# Fitting a helical minibinder to an OmpR/PhoB-type domain

A surface that mixes arginines and small polar groups with exposed nonpolar side chains poses a chemical problem: a binder has to displace water without stranding charges or hydrogen-bonding groups. The target here, an OmpR/PhoB-type domain-containing protein from Rhodococcus, presents such a surface. All structures and binding effects described below come from prediction rather than measurement.

Target sequence: MAVLGELEITVGGARHELPSGNRIRALWVCLVLEPQRTVPVDVLIDAVWGSEPPRRARESIHVYISQLRMFAQRCGVDPGLIETKNRGYRLAVDRHVVDWCRVLVEYDTARELHRKSSLPESIAALDKAAADFHKPILGGAQGGTKLGAFVQKMEEVELALIELRNEVMLDMGELHTVVSELQALVFEYPVHETLHGQLMRALFRSGRQIEALEVYSKLREDLSDGFGVEPGSDIRAIHRSILASQSGRPSVQVAL

Starting minibinder, 81 residues: GSLSDGEKQRLSEFLEALKDDEGAQKFMSEMFEIYYNYEDLGSEAARKEYFSIMDEIYEDDPDLANFIKEMLELMLVAYLS

Backbone model:
């Protein structure tokens, strides 16, 4: 069950896109966001329509659920996995069949492998998780605040995967590759301090200390011009360590 | 008349999807009872009036309205045969 891009179900290698229509797709998403949990009808109404439900929203939910069951049957999925409960509906599927749940597991696996210095295996787990992101998240489905909050959460998870992958690449000494990737990333995320710190460390370890200092200066300028703030303590510590290495002065231990 | 094999399959799939859903069953039974009662009033005109009311209720989602209309028509043909 995929929600980190086009909304689809894969059965026996065959991909089946969800029925068209924003309302039925928003309903499906709300169920997939809560695997094994009963979602009350009032929560489903809010997720699908937000503050502007139609007069017969509750009845519409019932018909959409029937349509989703018909879709499941046509895909060769047991329609009984969409369970009717007293106050709502439950998608009775194991979390491992849902892409966003697998991404969280693979991220935790990658963190554990990184901590054990199993670096190639950590990269493999991260690449597996990243492969589930196809944008737009939820296939662009819109609804109440529950859907928007999930999109924001998964965008943060996607960045966390990227950040960890960069750290593993740095630990492997893959400096040329990670510099190239980080240069593109800081262009896309011009005020993201963690990515800039990683780029600074990669450049420094490549013997490109002047470029590392230029990265810091550009970030500081962008933070000041866009938001009226100074860089945070972590990236300032990286900057100080690079400056101290040029002067021969011992610096605070920073994992460069 | 009678339903095609494809129409029988779609109706059977829909009725199976309603099987354990009392809320959906009550709603569709209510909608079918109203729709069935329009048949004896010169079915084309009464059907148009009923479907126009459905289009007003579900103006935000015409695909939902069309699905309900399709199922009501299949249910009527099955009921009368």
């Amino acid at each position: 069950m995929a929600v980190l891009g086009e909304l689809e179900i894969t059965v026996g290698g065959a991909r089946h896109e969800l029925p068209s229509g924003n309302r039925i797709r928003a309903l499906w998403v709300c169920l997939v966001l809560e695997p094994q949990r009963t979602v009350p009808v009032d929560v489903l109404i809010d997720a699908v329509w937000g503050s502007e439900p139609p007069r017969r929203a509750r009845e519409s939910i019932h018909v959409y659920i029937s349509q989703l069951r018909m879709f499941a049957q046509r895909c060769g999925v047991d329609p009984g996995l969409i369970e009717t409960k007293n106050r709502g509906y439950r998608l009775a599927v194991d979390r491992h069949v849902v892409d966003w749940c697998r991404v969280l597991v693979e991220y935790d696996t990658a963190r554990e492998l990184h901590r054990k210095s199993s670096l190639p295996e950590s990269i493999a787990a991260l690449d597996k998780a990243a492969a589930d992101f196809h944008k737009p998240i939820l296939g662009g489905a819109q609804g109440g605040t529950k859907l928007g909050a999930f999109v924001q959460k998964m965008e943060e998870v996607e960045l966390a995967l990227i950040e960890l992958r960069n750290e593993v690449m740095l630990d492997m000494g893959e400096l040329h590759t990670v510099v190239s990737e980080l240069q593109a990333l800081v262009f896309e995320y011009p005020v993201h301090e963690t990515l800039h710190g990683q780029l600074m460390r990669a450049l420094f370890r490549s013997g490109r200390q002047i470029e590392a200092l230029e990265v810091y200066s550009k970030l500081r300028e962008d933070l000041s011009d866009g938001f009226g703030v100074e860089p945070g303590s972590d990236i300032r510590a990286i900057h100080r360590s690079i400056l101290a290495s040029q002067s021969g002065r011992p610096s605070v231990q920073v994992a460069l | 008349g009678s339903l095609s094999d494809g129409e029988k399959q779609r109706l059977s799939e829909f009725l199976e999807a309603l099987k354990d859903d009392e809320g959906a069953q009550k709603f569709m039974s209510e909608m079918f009872e109203i729709y069935y009662n329009y048949e004896d009033l010169g079915s084309e005109a009464a059907r148009k009036e009923y479907f126009s009311i459905m289009d007003e209720i579900y103006e935000d989602d015409p695909d939902l309205a069309n699905f309900i209309k399709e199922m009501l028509e299949l249910m009527l043909v099955a009921y009368l045969s």

Each variant is made from the baseline, the best design so far, and compared with it. Mutations always refer to the binder.

## The binder's helical framework

Predicted binding is weaker with F14N+E30R+L64M. Neither this variant nor the starting design can be placed reliably on the target, so contacts cannot explain the difference. The start remains the baseline.

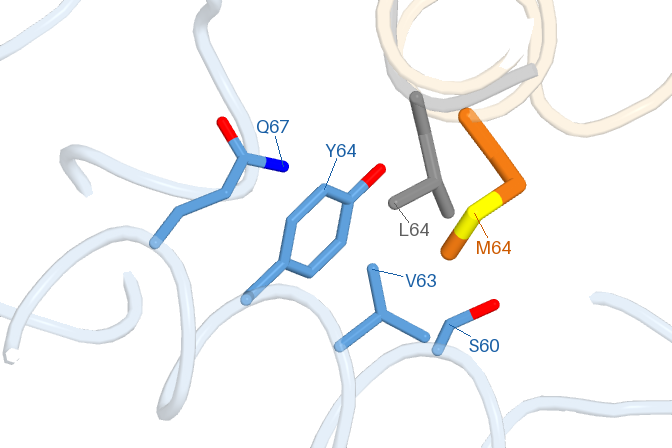
L64M is shown near target Ser60, Val63, Tyr64 and Gln67, with the old side chain gray, the new one orange and target residues blue. Only one of the repeated predictions is pictured each time, with dashes for its possible hydrogen bonds; some don't hold up in repeat predictions, and the text doesn't count them.

R10Q+D21E+Y58F also gives a predicted loss and is dropped. The binding geometry is still uncertain, leaving no structural explanation.

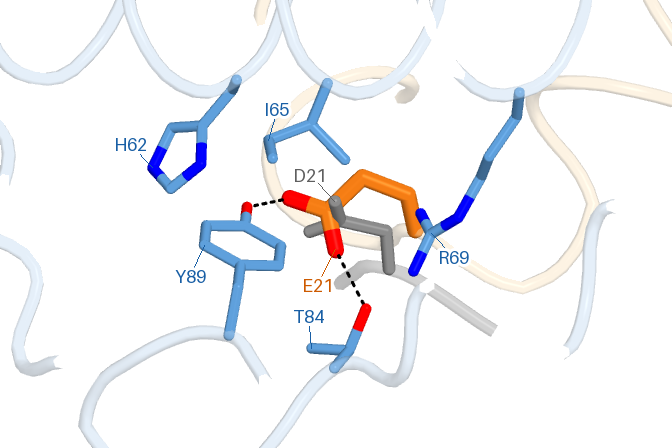
D21E appears with target His62, Arg69, Thr84 and Tyr89.

## Binder helix 1 and the surface around target Met70

With R10F+A17Q+G23D, predicted affinity is much higher, and the variant becomes the baseline. A well-defined complex emerges, with binder Phe10 against target Met70 and binder Asp23 against target His62. Binder Gln17 lies across target Ser66, Arg69, Met70 and Pro79 and hydrogen-bonds to Gln73. Reaching farther than alanine plausibly helps, as may removing a positive charge near an arginine-rich surface, but the contributions cannot be separated.

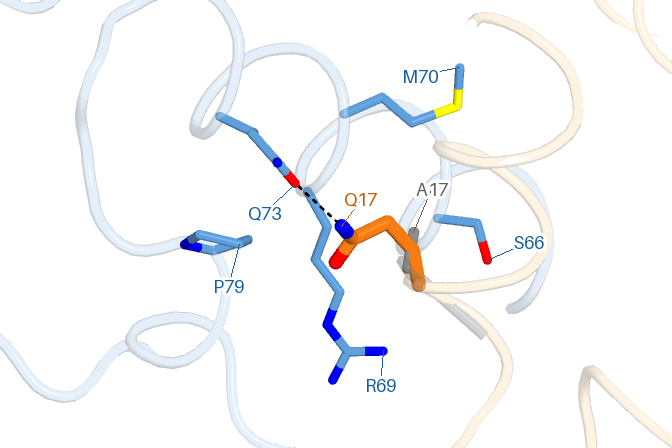
A17Q is shown among target Ser66, Arg69, Met70, Gln73 and Pro79.

Q17M+D23G+D63N brings a further predicted gain and is carried forward. Binder Met17 covers the same patch, exchanging the hydrogen bond to target Gln73 for a backbone-mediated one with Arg69. The binder's restored Gly23 only grazes target His62, and binder position 63 has no persistent contact before or after. Flexible, nonpolar methionine may suit the patch better than an amide, although its effect is not isolated.

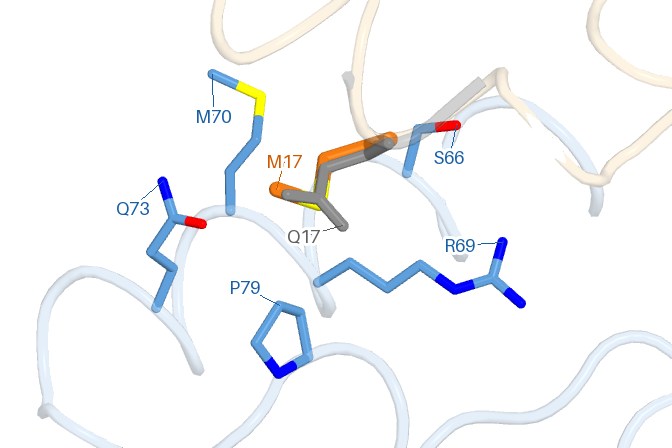
Q17M is drawn with target Ser66, Arg69, Met70, Gln73 and Pro79.

## Binder helix 3 and the central patch at target Val63

The modelled interface deteriorates sharply with I53W+I57K+D60R. In the baseline, binder Asp60 forms a salt bridge with target Arg23 and a hydrogen bond with Trp49. Binder Ile53 rests on target Arg56, which binder Ile57 just brushes. The variant has no dependable placement, plausibly because it presents positive charges to these arginines, and is discarded.

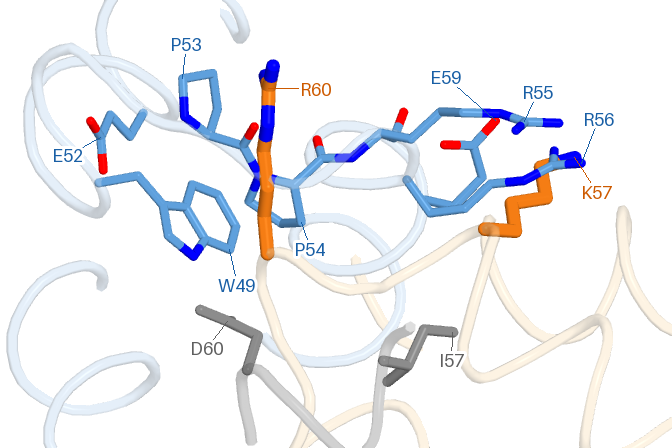
D60R+I57K is overlaid on the baseline pose near target Trp49, Pro54, Arg55 and Arg56.

E13Q+D61P+L64I is expected to reduce affinity greatly, so the baseline stands. Before mutation, binder Glu13 pairs with target Arg74, binder Asp61 hydrogen-bonds to target Tyr64, and binder Leu64 nestles against target Ser60, Val63 and Tyr64. Afterward, the complex is poorly defined. Lost negative charge, a loop constrained by proline and altered branching at position 64 could each contribute.

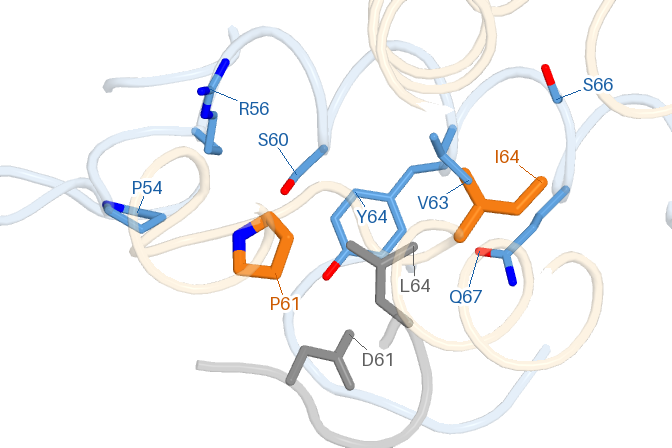
L64I+D61P is superimposed on the baseline pose beside target Ser60, Val63 and Tyr64.

For F14D+F27H+L64F, predicted binding is far weaker, and nothing is kept. In the baseline, binder Phe14 covers target Ser66 and Met70, while binder Phe27 meets target Glu59 and Val63. The variant no longer docks convincingly. Polar replacements probably undermine this packing, and phenylalanine may fit poorly in the space binder Leu64 occupies.

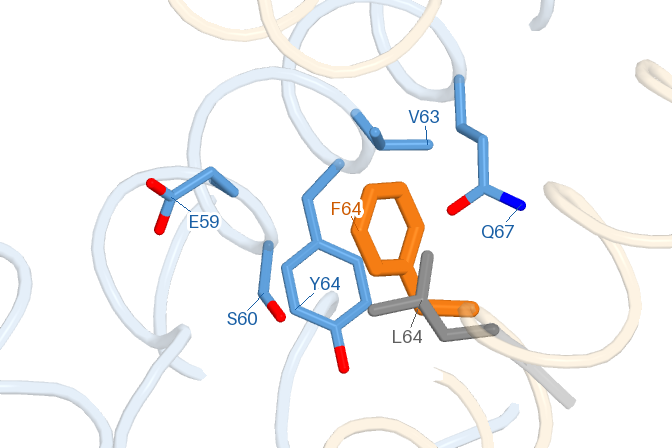
L64F is laid onto the baseline pose near target Ser60, Val63, Tyr64 and Gln67.

## The flanks at target Arg74 and Arg23

F10E+M17R+E39K produces a large predicted loss and is set aside. It removes binder Phe10, which in this baseline touches target Met70 and Arg74, together with the nonpolar Met17 side chain of the binder. No reliable arrangement remains. Arginine at position 17 would approach target Arg69, suggesting repulsion; binder Glu39 has no lasting contact to lose.

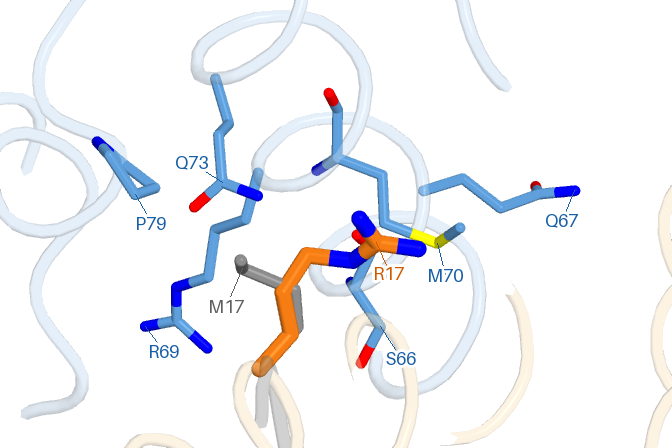
M17R is placed on the baseline pose among target Ser66, Arg69, Met70 and Pro79.

The modelled interface improves with F10L+Q25F+E73T, which becomes the baseline. The contacts do not explain why. Binder Leu10 only skims target Met70 and Arg74, binder positions 25 and 73 have no consistent target partner before or after, and binder Met17 loses its backbone hydrogen bond with target Arg69. An aromatic ring at position 10 thus appears dispensable.

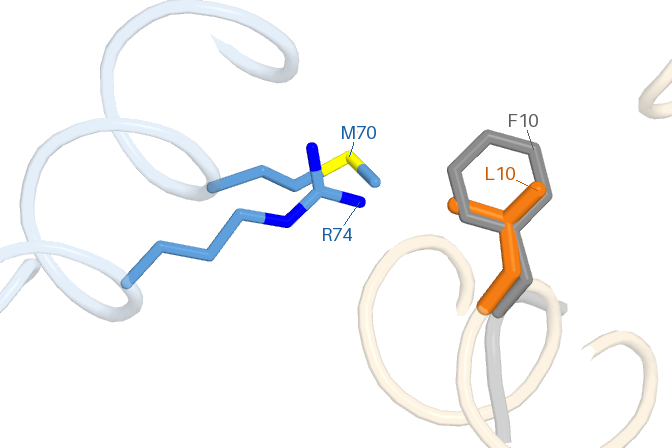
F10L is shown beside target Met70 and Arg74.

Predicted affinity is much lower for L10R+M17L+D60A, and the baseline is unchanged. Binder Arg10 puts a positive charge near target Arg74, while binder Leu17 misses target Ser66 and Gln73, which methionine reaches. Binder Ala60 still touches target Pro54 but gives up the bonds to Arg23 and Trp49. New contacts, including a salt bridge from binder Glu56 to target Arg56, apparently fail to compensate.

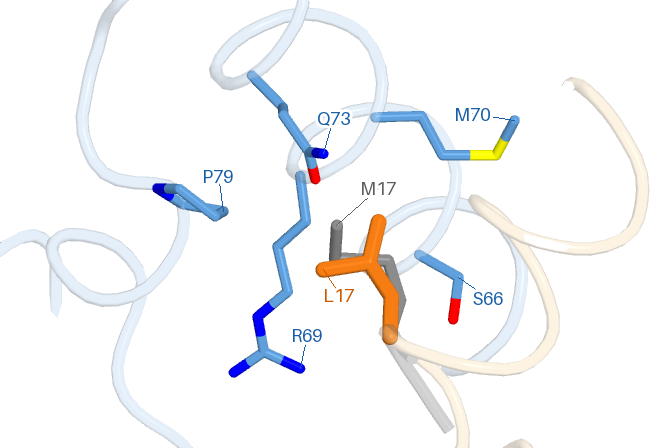
M17L appears with target Ser66, Arg69, Met70, Gln73 and Pro79.

D60Q+D61W+L64W is expected to reduce affinity sharply and is not retained. The baseline's Asp60 and Asp61 both contact target Arg23, and they hydrogen-bond to target Trp49 and Tyr64, respectively. The variant's position on the target is unresolved. Glutamine can hydrogen-bond but cannot form a salt bridge, and the tryptophans may be too bulky for the spaces held by aspartate and leucine.

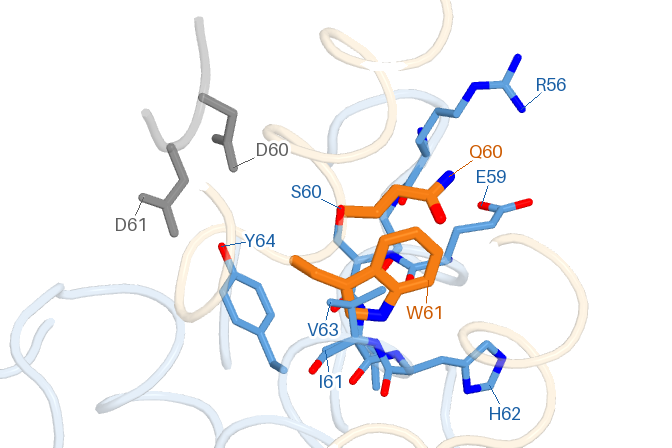
D60Q+D61W is overlaid on the baseline pose with target Arg56, Ser60, Val63 and Tyr64.

## Binder helix 2 and target His62

G23L+A24N+F27N makes predicted binding weaker and is dropped. Contacts do form: binder Leu23 reaches target His62, Thr84 and Tyr89, and binder Asn24 hydrogen-bonds to target Ser66 and the His62 backbone. Binder Asn27 bonds to the backbone of target Glu59 but loses the ring's contact with Val63. The hydrogen bond to target Thr84 also shifts from binder Asp20 to Asp21. New hydrogen bonds largely replace bonds to water, so they may not repay the lost nonpolar packing.

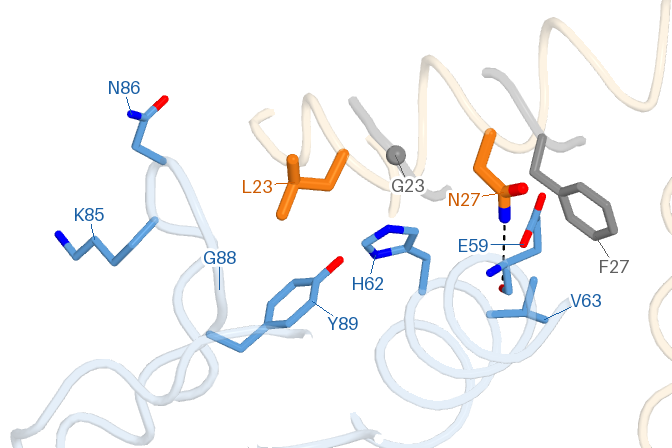
F27N+G23L is shown with target Glu59, His62, Val63 and Tyr89.

## Binder helix 4 and its neighbors

A large predicted loss follows E56D+D61M+F67N, leaving the baseline in place. There, binder Glu56 forms a salt bridge with target Arg55, and binder Phe67 spans target Val63, Gln67 and Met70. The variant lacks a trustworthy binding geometry. A shorter acid may reach less well, methionine cannot reproduce binder Asp61's hydrogen bond, and asparagine offers little nonpolar surface.

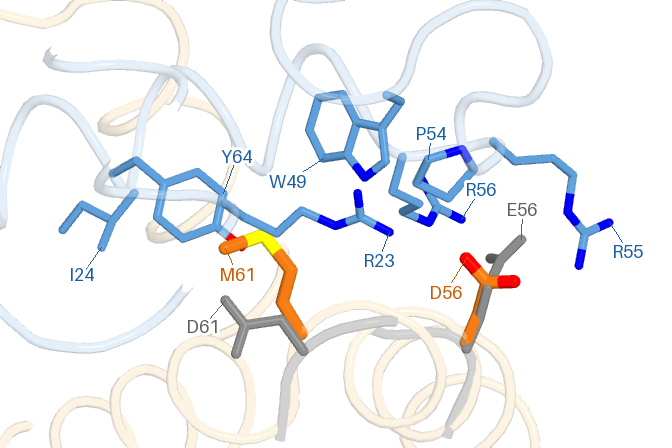
E56D+D61M is superimposed on the baseline pose near target Arg23, Arg55, Arg56 and Tyr64.

With F14W+F67Y+I68L, predicted affinity is lower, and the mutations are discarded. Binder Trp14 and Tyr67 both hydrogen-bond to target Ser66, but the tyrosine loses contact with target Met70. Binder position 68 stays marginal. Binder Glu13 trades its salt bridge with target Arg74 for a hydrogen bond to Gln73, while binder Met17 loses target Ser66 and binder Asp20 loses its bond to target Thr84. The larger rings may be nudging helix 1 out of position.

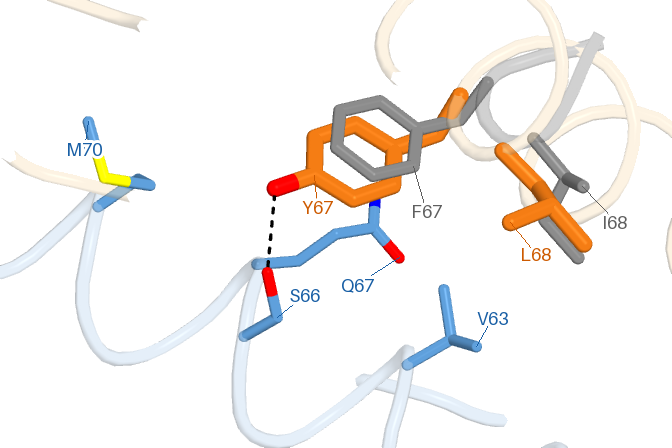
F67Y+I68L is drawn with target Val63, Ser66, Gln67 and Met70.

The modelled interface deteriorates with L18Q+D20K+F67W, so the baseline holds. Binder Gln18 remains peripheral, binder Lys20 keeps the backbone hydrogen bond with target Thr84, and binder Trp67 meets the same residues as phenylalanine. Binder Met17 loses contact with target Gln73, but otherwise the contacts offer little explanation.

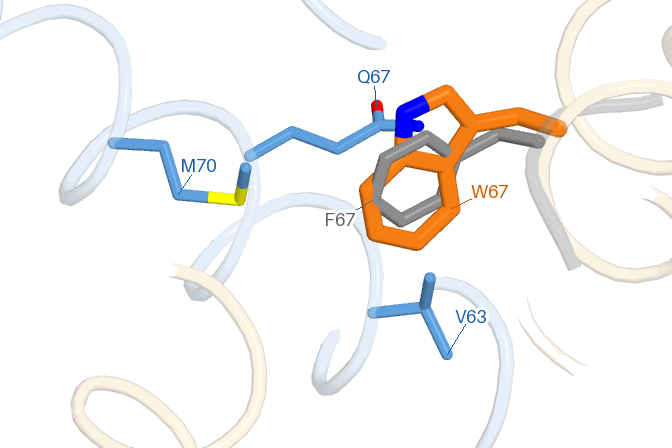
F67W appears beside target Val63, Gln67 and Met70.

## The whole interface

The best design is the baseline established by F10L+Q25F+E73T. It differs from the start by R10L+A17M+Q25F+D63N+E73T, with far stronger predicted binding and a confidently modelled interface.

Final sequence: GSLSDGEKQLLSEFLEMLKDDEGAFKFMSEMFEIYYNYEDLGSEAARKEYFSIMDEIYEDDPNLANFIKEMLTLMLVAYLS

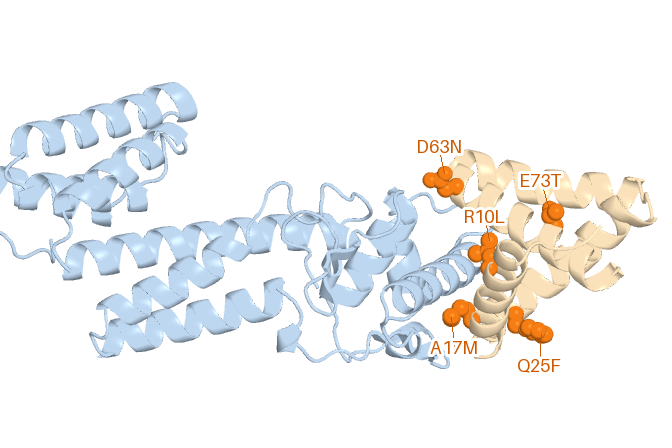
The final complex shows the target in pale blue and the binder in pale orange, with side chains that differ from the start as orange spheres.

The predictions favor a nonpolar center, with binder Phe14, Met17, Phe27, Leu64 and Phe67 covering the target helix that carries Val63 and Met70, and the binder's small Ala24 against target His62. Around it they favor acids facing arginines: binder Glu13, Asp21, Glu56 and Asp60 pair with target Arg74, Arg69, Arg55 and Arg23, respectively. Binder Asp61 hydrogen-bonds to target Tyr64, and binder Asp20 makes a backbone hydrogen bond with target Thr84.

Because every variant combines mutations, these preferences are inferences. The predictions argue against adding positive charge near the target's arginines, removing the acids at binder positions 60 and 61, or enlarging the central side chains. They also favor keeping nonpolar packing over exchanging it for extra hydrogen bonds.